Q: The target is the transcriptional repressor NrdR from Prochlorococcus: MQCPTCQNTDSRVLESRSADSGKSVRRRRECLNCSFRFTTYERVESMPVSVLKKDGSRELFDKQKLFTGISRACEKTNFSSEAIINFVDGIESQIVQDTNKDIKSSQIGELILKNLRKENEVAYIRYASVYRKFNGVKDFISTLESLKGSSKNQLASIS

The starting design is an 82-residue minibinder: GPVLFSPEKARVIAEALLNQAKFYSDLEELKELADGVVSMLEDQNKENIRIGLDVLREYVSDHPEAEEYIRGSIERLEERLQ

Structure prediction before any mutation:
């Protein structure tokens, strides 16, 4: 582990703790060259997922890009930054679990919309409106009208 | 009777419809989006209908060229407040 101060690679571990609900190990380290103390995190490297875009090009799945897009769409909602982080983590986990290597960008979009509808209906509406070009205005209106049906189902369950 | 939206949901629906305008270059699509606002909100209470009107009017204020295409939708919601 390279020391942030002197760039020496020799350090000793002073303390190790489980972090992120067991998903990482936090280590307190001391540089053997300059005695600077620093903290490192160790986690299992995620398997790369390739995203196939509509134009046929490929890019790597980028969790930060996803977080940024959802955060922007969820402005003016009650969907907190912590909830968005947990939501994005859940989406990443579903992608990795259900996909070995490739996923279409449309499948990611559908997965986001499916889960947002359950988590926060207002965020769902805003995300859909900002980041998806529907195949015509009538497709978008039909999507919103299905939320009226969901509201009817919600009323039935509340009775 | 129709399920009433919260005021927040009513505003988000109207804004979401008009946000789609940026994906279309033809102002005729804007008329369809504004008609969608009417379709979603015309069976709501007066508070939510007024919210739809506010969103449509704000859009026209920001996009004066859209007024011709949105006027009919504004008038339809105004009639519902009578």
């Amino acid at each position: 582990m390279q020391c942030p101060t002197c760039q020496n690679t020799d350090s000793r571990v002073l303390e190790s703790r489980s972090a992120d609900s067991g998903k990482s190990v936090r280590r307190r380290r001391e540089c053997l060259n300059c005695s600077f103390r620093f903290t490192t995190y160790e986690r299992v490297e995620s398997m790369p997922v390739s995203v196939l875009k509509k134009d046929g090009s490929r890019e790597l799945f980028d969790k930060q890009k996803l977080f940024t897009g959802i955060s922007r769409a969820c402005e003016k909602t009650n969907f907190s930054s912590e909830a968005i982080i947990n939501f994005v983590d859940g989406i990443e986990s579903q992608i990795v679990q259900d996909t070995n290597k490739d996923i279409k960008s449309s499948q990611i979009g559908e997965l986001i919309l499916k889960n947002l509808r359950k988590e926060n209906e207002v965020a769902y509406i805003r995300y859909a409106s900002v980041y998806r070009k529907f195949n015509g205005v009538k497709d978008f209106i039909s999507t919103l009208e299905s939320l009226k049906g969901s509201s009817k189902n919600q009323l039935a369950s509340i009775s | 009777g129709p399920v009433l939206f919260s005021p927040e949901k009513a505003r988000v629906i109207a804004e979401a419809l008009l946000n789609q305008a940026k994906f279309y270059s033809d102002l005729e699509e804007l008329k369809e989006l504004a008609d969608g606002v009417v379709s979603m909100l015309e069976d709501q209470n007066k508070e939510n209908i007024r919210i739809g009107l506010d969103v449509l009017r704000e859009y026209v204020s920001d996009h004066p060229e859209a007024e011709e295409y949105i006027r009919g939708s504004i008038e339809r919601l105004e009639e519902r407040l009578q």

Where do they meet?

A: At a largely helical stretch of the target, from Glu121 to Lys148. The binder's first helix runs along the target's Val122, Ile125, Ser129 and Phe140, and its second lies against Val137 and Leu144. The target's Glu121, Arg126 and Lys148 form salt bridges with the binder. All the structures and effects here come from computer prediction, not measurement.

Q: Assume F23H and D43N are introduced together. Is binding predicted to drop?

A: No, it's predicted to stay about level. In helix 1, the binder's Phe23 rests against the target's Val130, Arg132 and Lys133, whereas histidine only grazes Ser129. Neutral Asn43, in a binder loop, gives up the salt bridge Asp43 makes with the target's Lys148. Those contacts seem dispensable here, and the starting design remains the baseline.

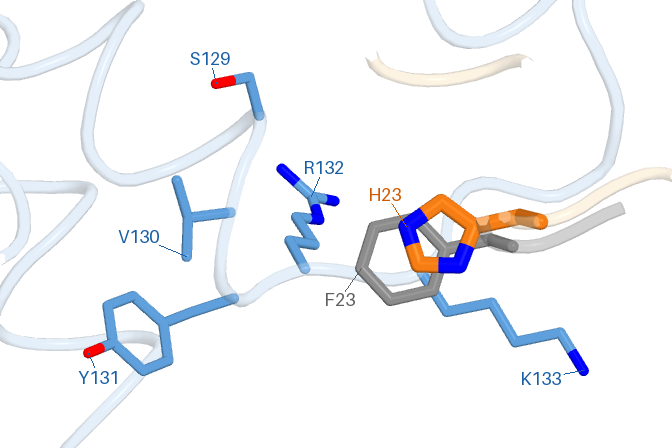
F23H near the target's Ser129, Val130, Arg132 and Lys133, with the old side chain gray, the new one orange and target residues blue. Only one of the repeated predictions is pictured each time, with dashes for its possible hydrogen bonds; the description keeps to bonds found in a majority of the models.

Q: Is predicted binding worse or better with E8D?

A: Neither; it's about unchanged. Glu8 in the binder's first helix touches the target's Val122, while the shorter aspartate just brushes the target's Lys76. The binder's Glu15 also loses its salt bridge to the target's Arg126, though Phe23 gains contact with the target's Tyr131. The baseline stays.

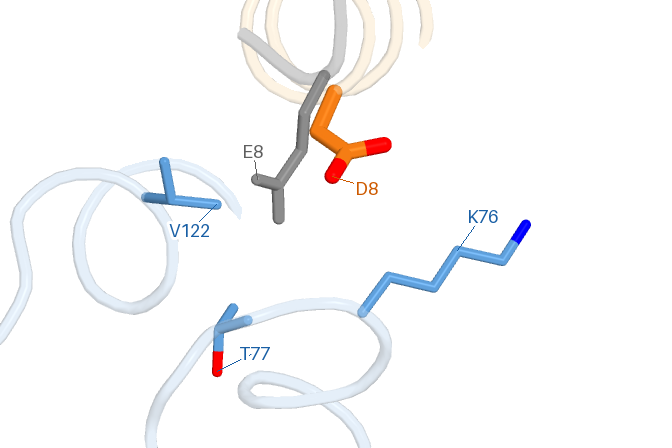
E8D beside the target's Lys76, Thr77 and Val122.

Q: Does A16Y reduce the binder's hold on the target?

A: Yes, the predicted hold is reduced. The binder's Ala16, in helix 1, sits against the target's Phe140. With tyrosine, no reliable bound arrangement emerges. A large, rigid ring may not fit there, and the substitution is dropped.

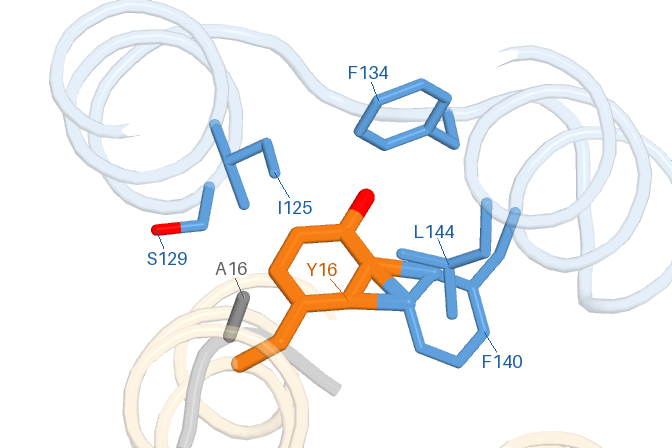
A16Y with the target's Ile125, Ser129, Phe140 and Leu144.

Q: Is the M40E variant expected to keep, gain or lose binding?

A: It's likely to keep it. Met40, in the binder's second helix, lies against the target's Leu144, Glu145 and Lys148. Glutamate forms a salt bridge with Lys148 but comes close to the like-charged Glu145, and the binder's Asp43 loses its own bridge to that lysine. The gains and losses may cancel. Methionine stays.

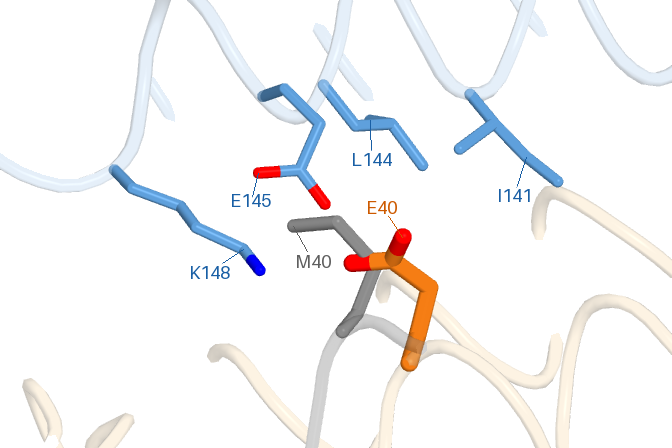
M40E among the target's Leu144, Glu145 and Lys148.

Q: After A16G, how well does the binder bind?

A: Better than before, by the prediction. Removing alanine's methyl group leaves binder position 16 only faintly touching the target's Ser129 and Phe140, and Met40 loses a backbone hydrogen bond to the target's Lys148. Those changes don't explain a gain, though the helix may settle more comfortably against the target. A16G enters the baseline.

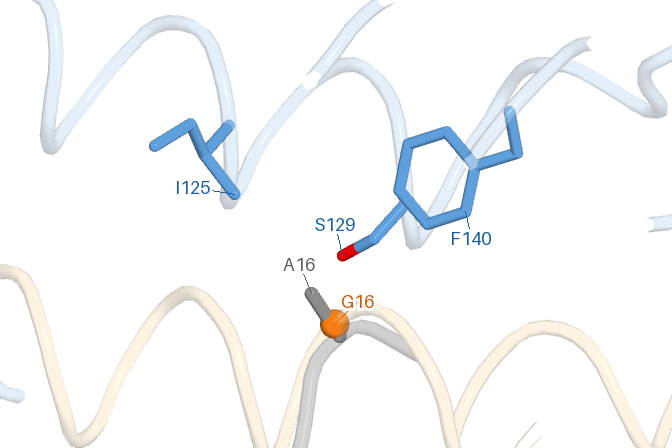
A16G facing the target's Ile125, Ser129 and Phe140.

Q: Suppose G16Q follows. Is binding predicted to fall?

A: No, it's predicted to hold steady. Unlike glycine, glutamine reaches the target's Ile125 and hydrogen-bonds to Ser129. However, the binder's Gln20 and Lys22 lose hydrogen bonds to the target backbone at Arg132 and Vall30's position 130, respectively. Size alone evidently doesn't govern position 16: a flexible chain seems to find room where tyrosine's ring may not. Glycine is retained.

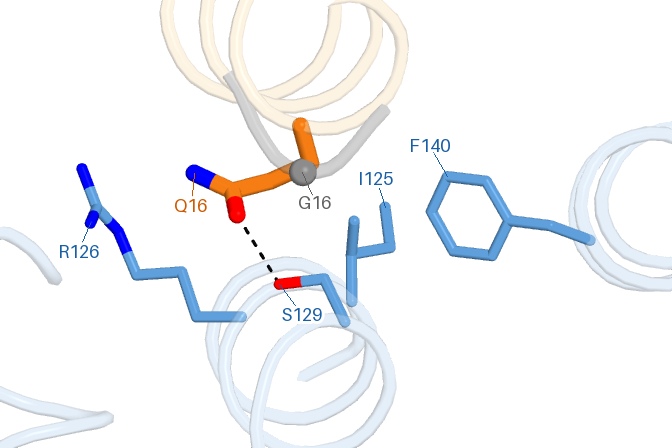
G16Q with the target's Ile125, Ser129 and Phe140.

Q: Does E8N make modelled binding worse or better?

A: Neither, really. In this baseline the binder's Glu8 touches the target's Thr77, Asn78 and Val122, and hydrogen-bonds to the Asn78 backbone. Asparagine merely skims the target's Lys76 and Val122. Together with E8D, this suggests that neither length nor charge matters much here. Glu8 stays.

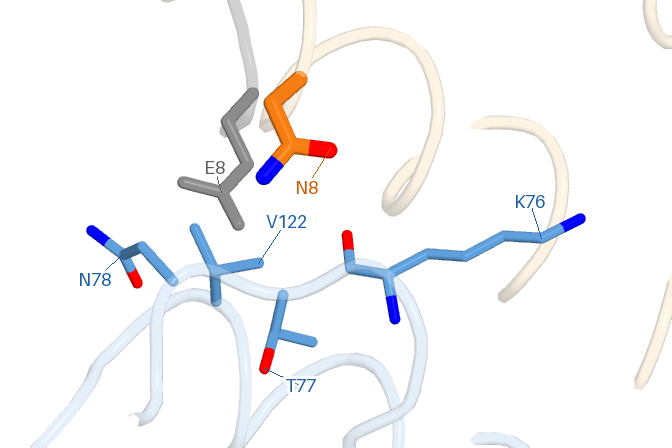
E8N near the target's Lys76, Thr77, Asn78 and Val122.

Q: Does V12F loosen the binder's hold?

A: Yes, the predicted hold is greatly reduced. Val12, in the binder's first helix, nestles against the target's Val122, Ile125 and Arg126. Phenylalanine is also hydrophobic, but leaves the model unable to place the binder with confidence. Its ring probably needs more room than these closely set helices allow, so it is not kept.

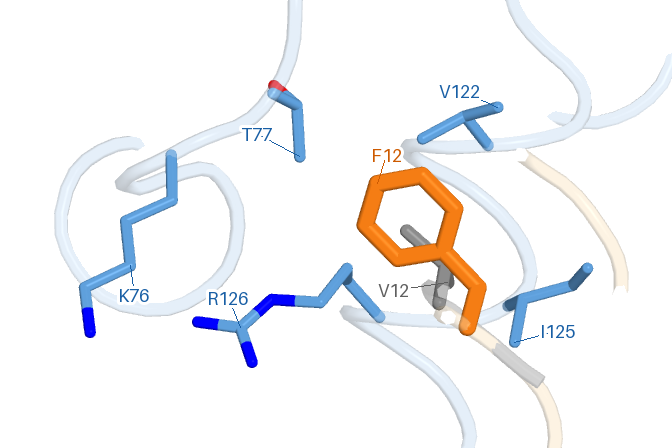
V12F against the target's Val122, Ile125 and Arg126.

Q: Should the K9T variant keep, gain or lose binding?

A: It's predicted to lose some. From helix 1, the binder's Lys9 makes a salt bridge with the target's Glu121, lies along Ile125 and hydrogen-bonds to the Leu147 backbone. Threonine manages only a glancing contact with Val122, presumably because it lacks both the reach and the charge. Lysine stays.

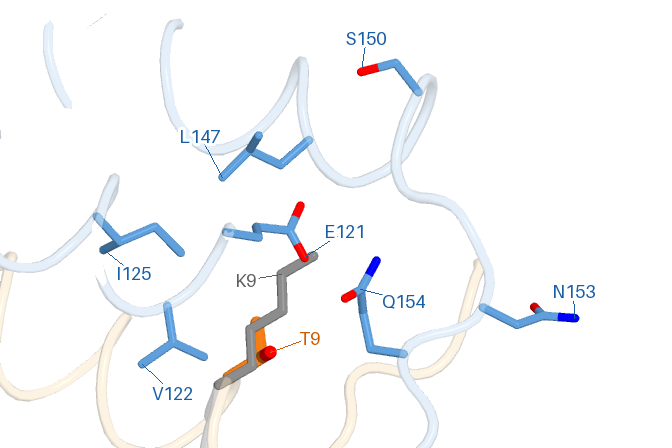
K9T with the target's Glu121, Val122, Ile125 and Leu147.

Q: How well does the binder bind after Y24H and E32F together?

A: Far less well, the prediction says. The binder's loop residue Tyr24 leans on the target's Lys133 and hydrogen-bonds to the Phe134 backbone, while Glu32 in helix 2 meets the target's Val137. The variant has no dependable docking position. A shorter ring at 24 or added bulk at 32 could be responsible, but the effects can't be separated. Neither is kept.

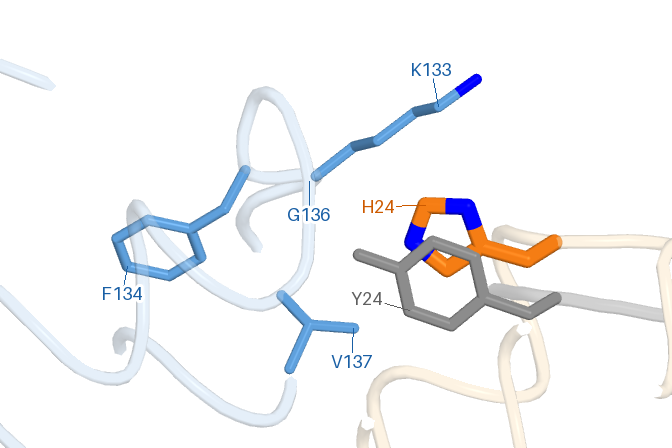
Y24H near the target's Lys133, Phe134 and Val137.

Q: Assume F23K and E47R are introduced. Is binding predicted to drop?

A: Yes, it's predicted to drop. The binder's Lys23 trades phenylalanine's contact with the target's Arg132 and Lys133 for a hydrogen bond to the Val130 backbone, while Gln20 and Lys22 lose their bonds to the target backbone. Position 47, in the binder's third helix, makes no lasting contact either way. Added positive charge may suit this basic target loop poorly, but neither substitution is tested alone. The baseline stands.

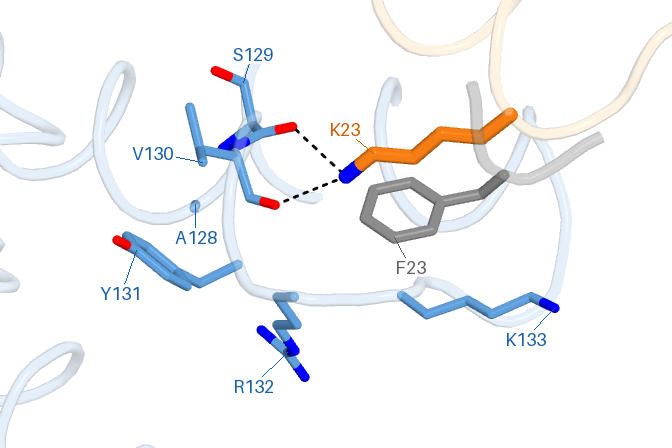
F23K beside the target's Val130, Arg132 and Lys133.

Q: Is predicted binding worse or better with L18K and M40I?

A: Much better. Binder position 18, in helix 1, has no persistent target contact as leucine or lysine. Ile40 keeps methionine's contacts with the target's Leu144, Glu145 and Lys148, and regains the backbone hydrogen bond to Lys148. The binder's Asn19 gains a hydrogen bond to the target's Ser129 and contact with Val130, although Leu17 leaves the target's Phe140 and Tyr24 loses its bond to Phe134.

Lysine may suit an outward-facing site, and the stiffer isoleucine may steady the packing, but the credit belongs to the pair. Both enter the baseline.

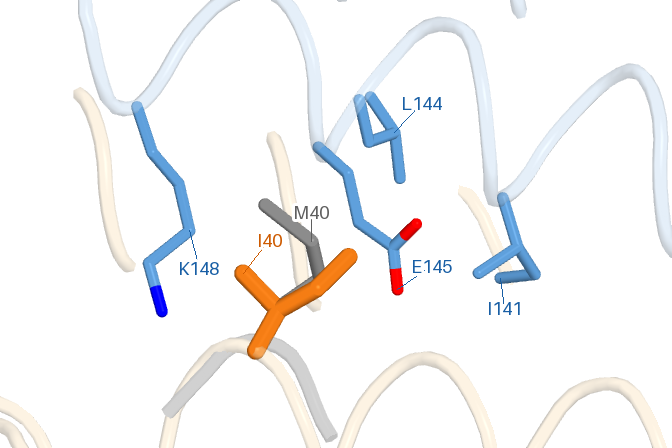
M40I among the target's Leu144, Glu145 and Lys148.

Q: Does Q20E weaken the hold on the target?

A: Yes, the predicted hold is much weaker. The binder's Gln20, in helix 1, hydrogen-bonds to the target backbone at Ser129 and Arg132 and tucks against Phe134 and Phe140. With glutamate, the binder's placement becomes uncertain. The shape is similar, so the likely problem is losing the amide's hydrogen-bond donor and putting a charge beside aromatic rings. Gln20 stays.

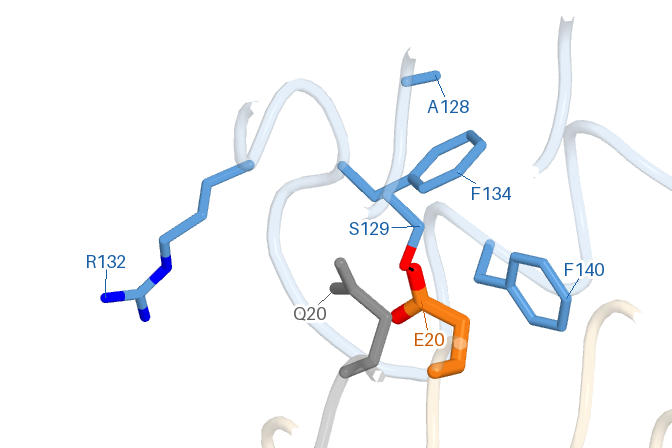
Q20E with the target's Ser129, Arg132, Phe134 and Phe140.

Q: Is a variant with K9E and N19W expected to keep, gain or lose binding?

A: It's likely to lose a great deal, and no trustworthy complex is predicted. The binder's Glu9 would put a negative charge where lysine pairs with the target's Glu121. Trp19 would replace the small amide bonded to the target's Ser129 with a bulky ring. Either could hurt, and both are discarded.

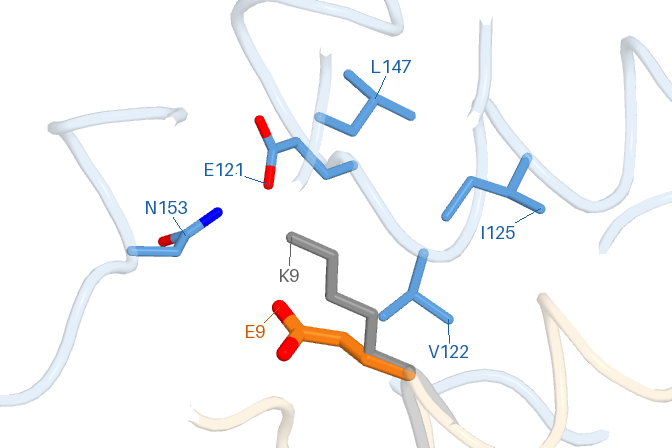
K9E, with the variant laid onto the earlier design's pose, near the target's Glu121, Ile125 and Leu147.

Q: After K9N alone, how well does the binder bind?

A: Probably far less well. The binder's Asn9 hydrogen-bonds to the target's Asn153 but gives up lysine's contacts with Glu121, Ile125 and Leu147. The binder's Ile13 also loses contact with the target's Ile125. As with threonine, a short neutral side chain seems a poor replacement, so Lys9 remains.

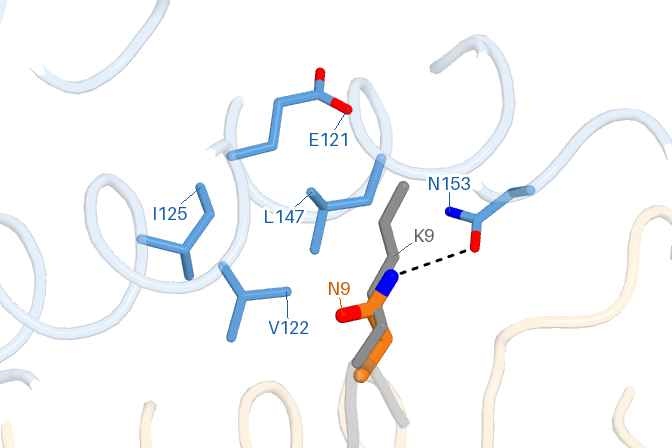
K9N with the target's Glu121, Ile125, Leu147 and Asn153.

Q: Suppose V12A is introduced. Is binding predicted to fall?

A: No, it's predicted to rise. The binder's Ala12 still touches the target's Ile125 and Arg126, giving up only valine's contact with Val122. Given the phenylalanine result, space here looks tight, and a smaller side chain may let the helices fit together better. V12A joins the baseline.

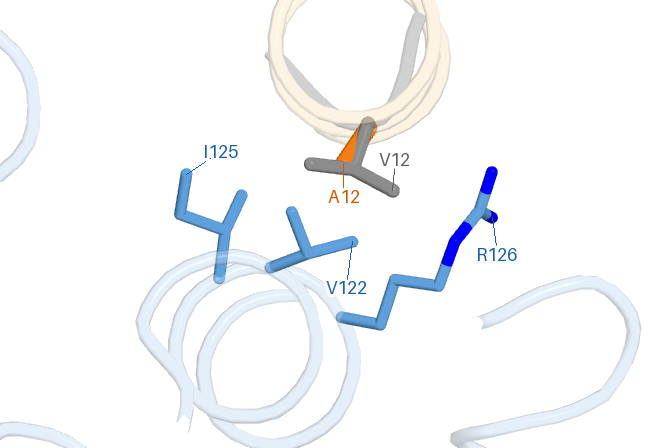
V12A against the target's Val122, Ile125 and Arg126.

Q: Which design is best overall?

A: The one carrying V12A, A16G, L18K and M40I. It is predicted to bind far better than the starting design, with a confidently modelled interface.

Its sequence is: GPVLFSPEKARAIAEGLKNQAKFYSDLEELKELADGVVSILEDQNKENIRIGLDVLREYVSDHPEAEEYIRGSIERLEERLQ

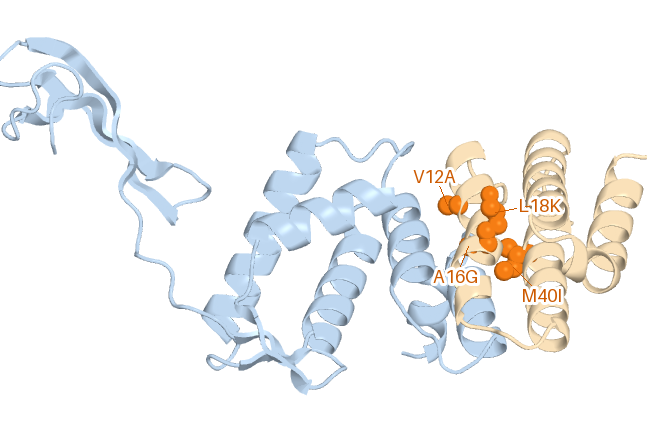
The whole final complex, with the target pale blue, the binder pale orange and side chains that differ from the start as orange spheres.

Q: What does this target want from a binder?

A: The predictions favor a first helix that fits closely along the target, with two polar anchors. Binder position 9 wants a long, positive side chain reaching the target's Glu121, and position 20 wants a neutral amide that can bond to the target backbone at Ser129 and Arg132. Between them, alanine is favored at 12, and glycine or flexible glutamine at 16.

The best design also has Asn19 bonded to the target's Ser129, Tyr24 and Glu32 against the target's Val137, and Ile40 against the target's Leu144, along with Lys18 off the interface. Support for those choices comes from paired substitutions, so it is less certain. Binder position 8 appears tolerant, and the salt bridge at 43 may be optional.

The predictions argue against aromatic rings at binder positions 12 and 16, short neutral side chains at 9, and a negative charge at 20.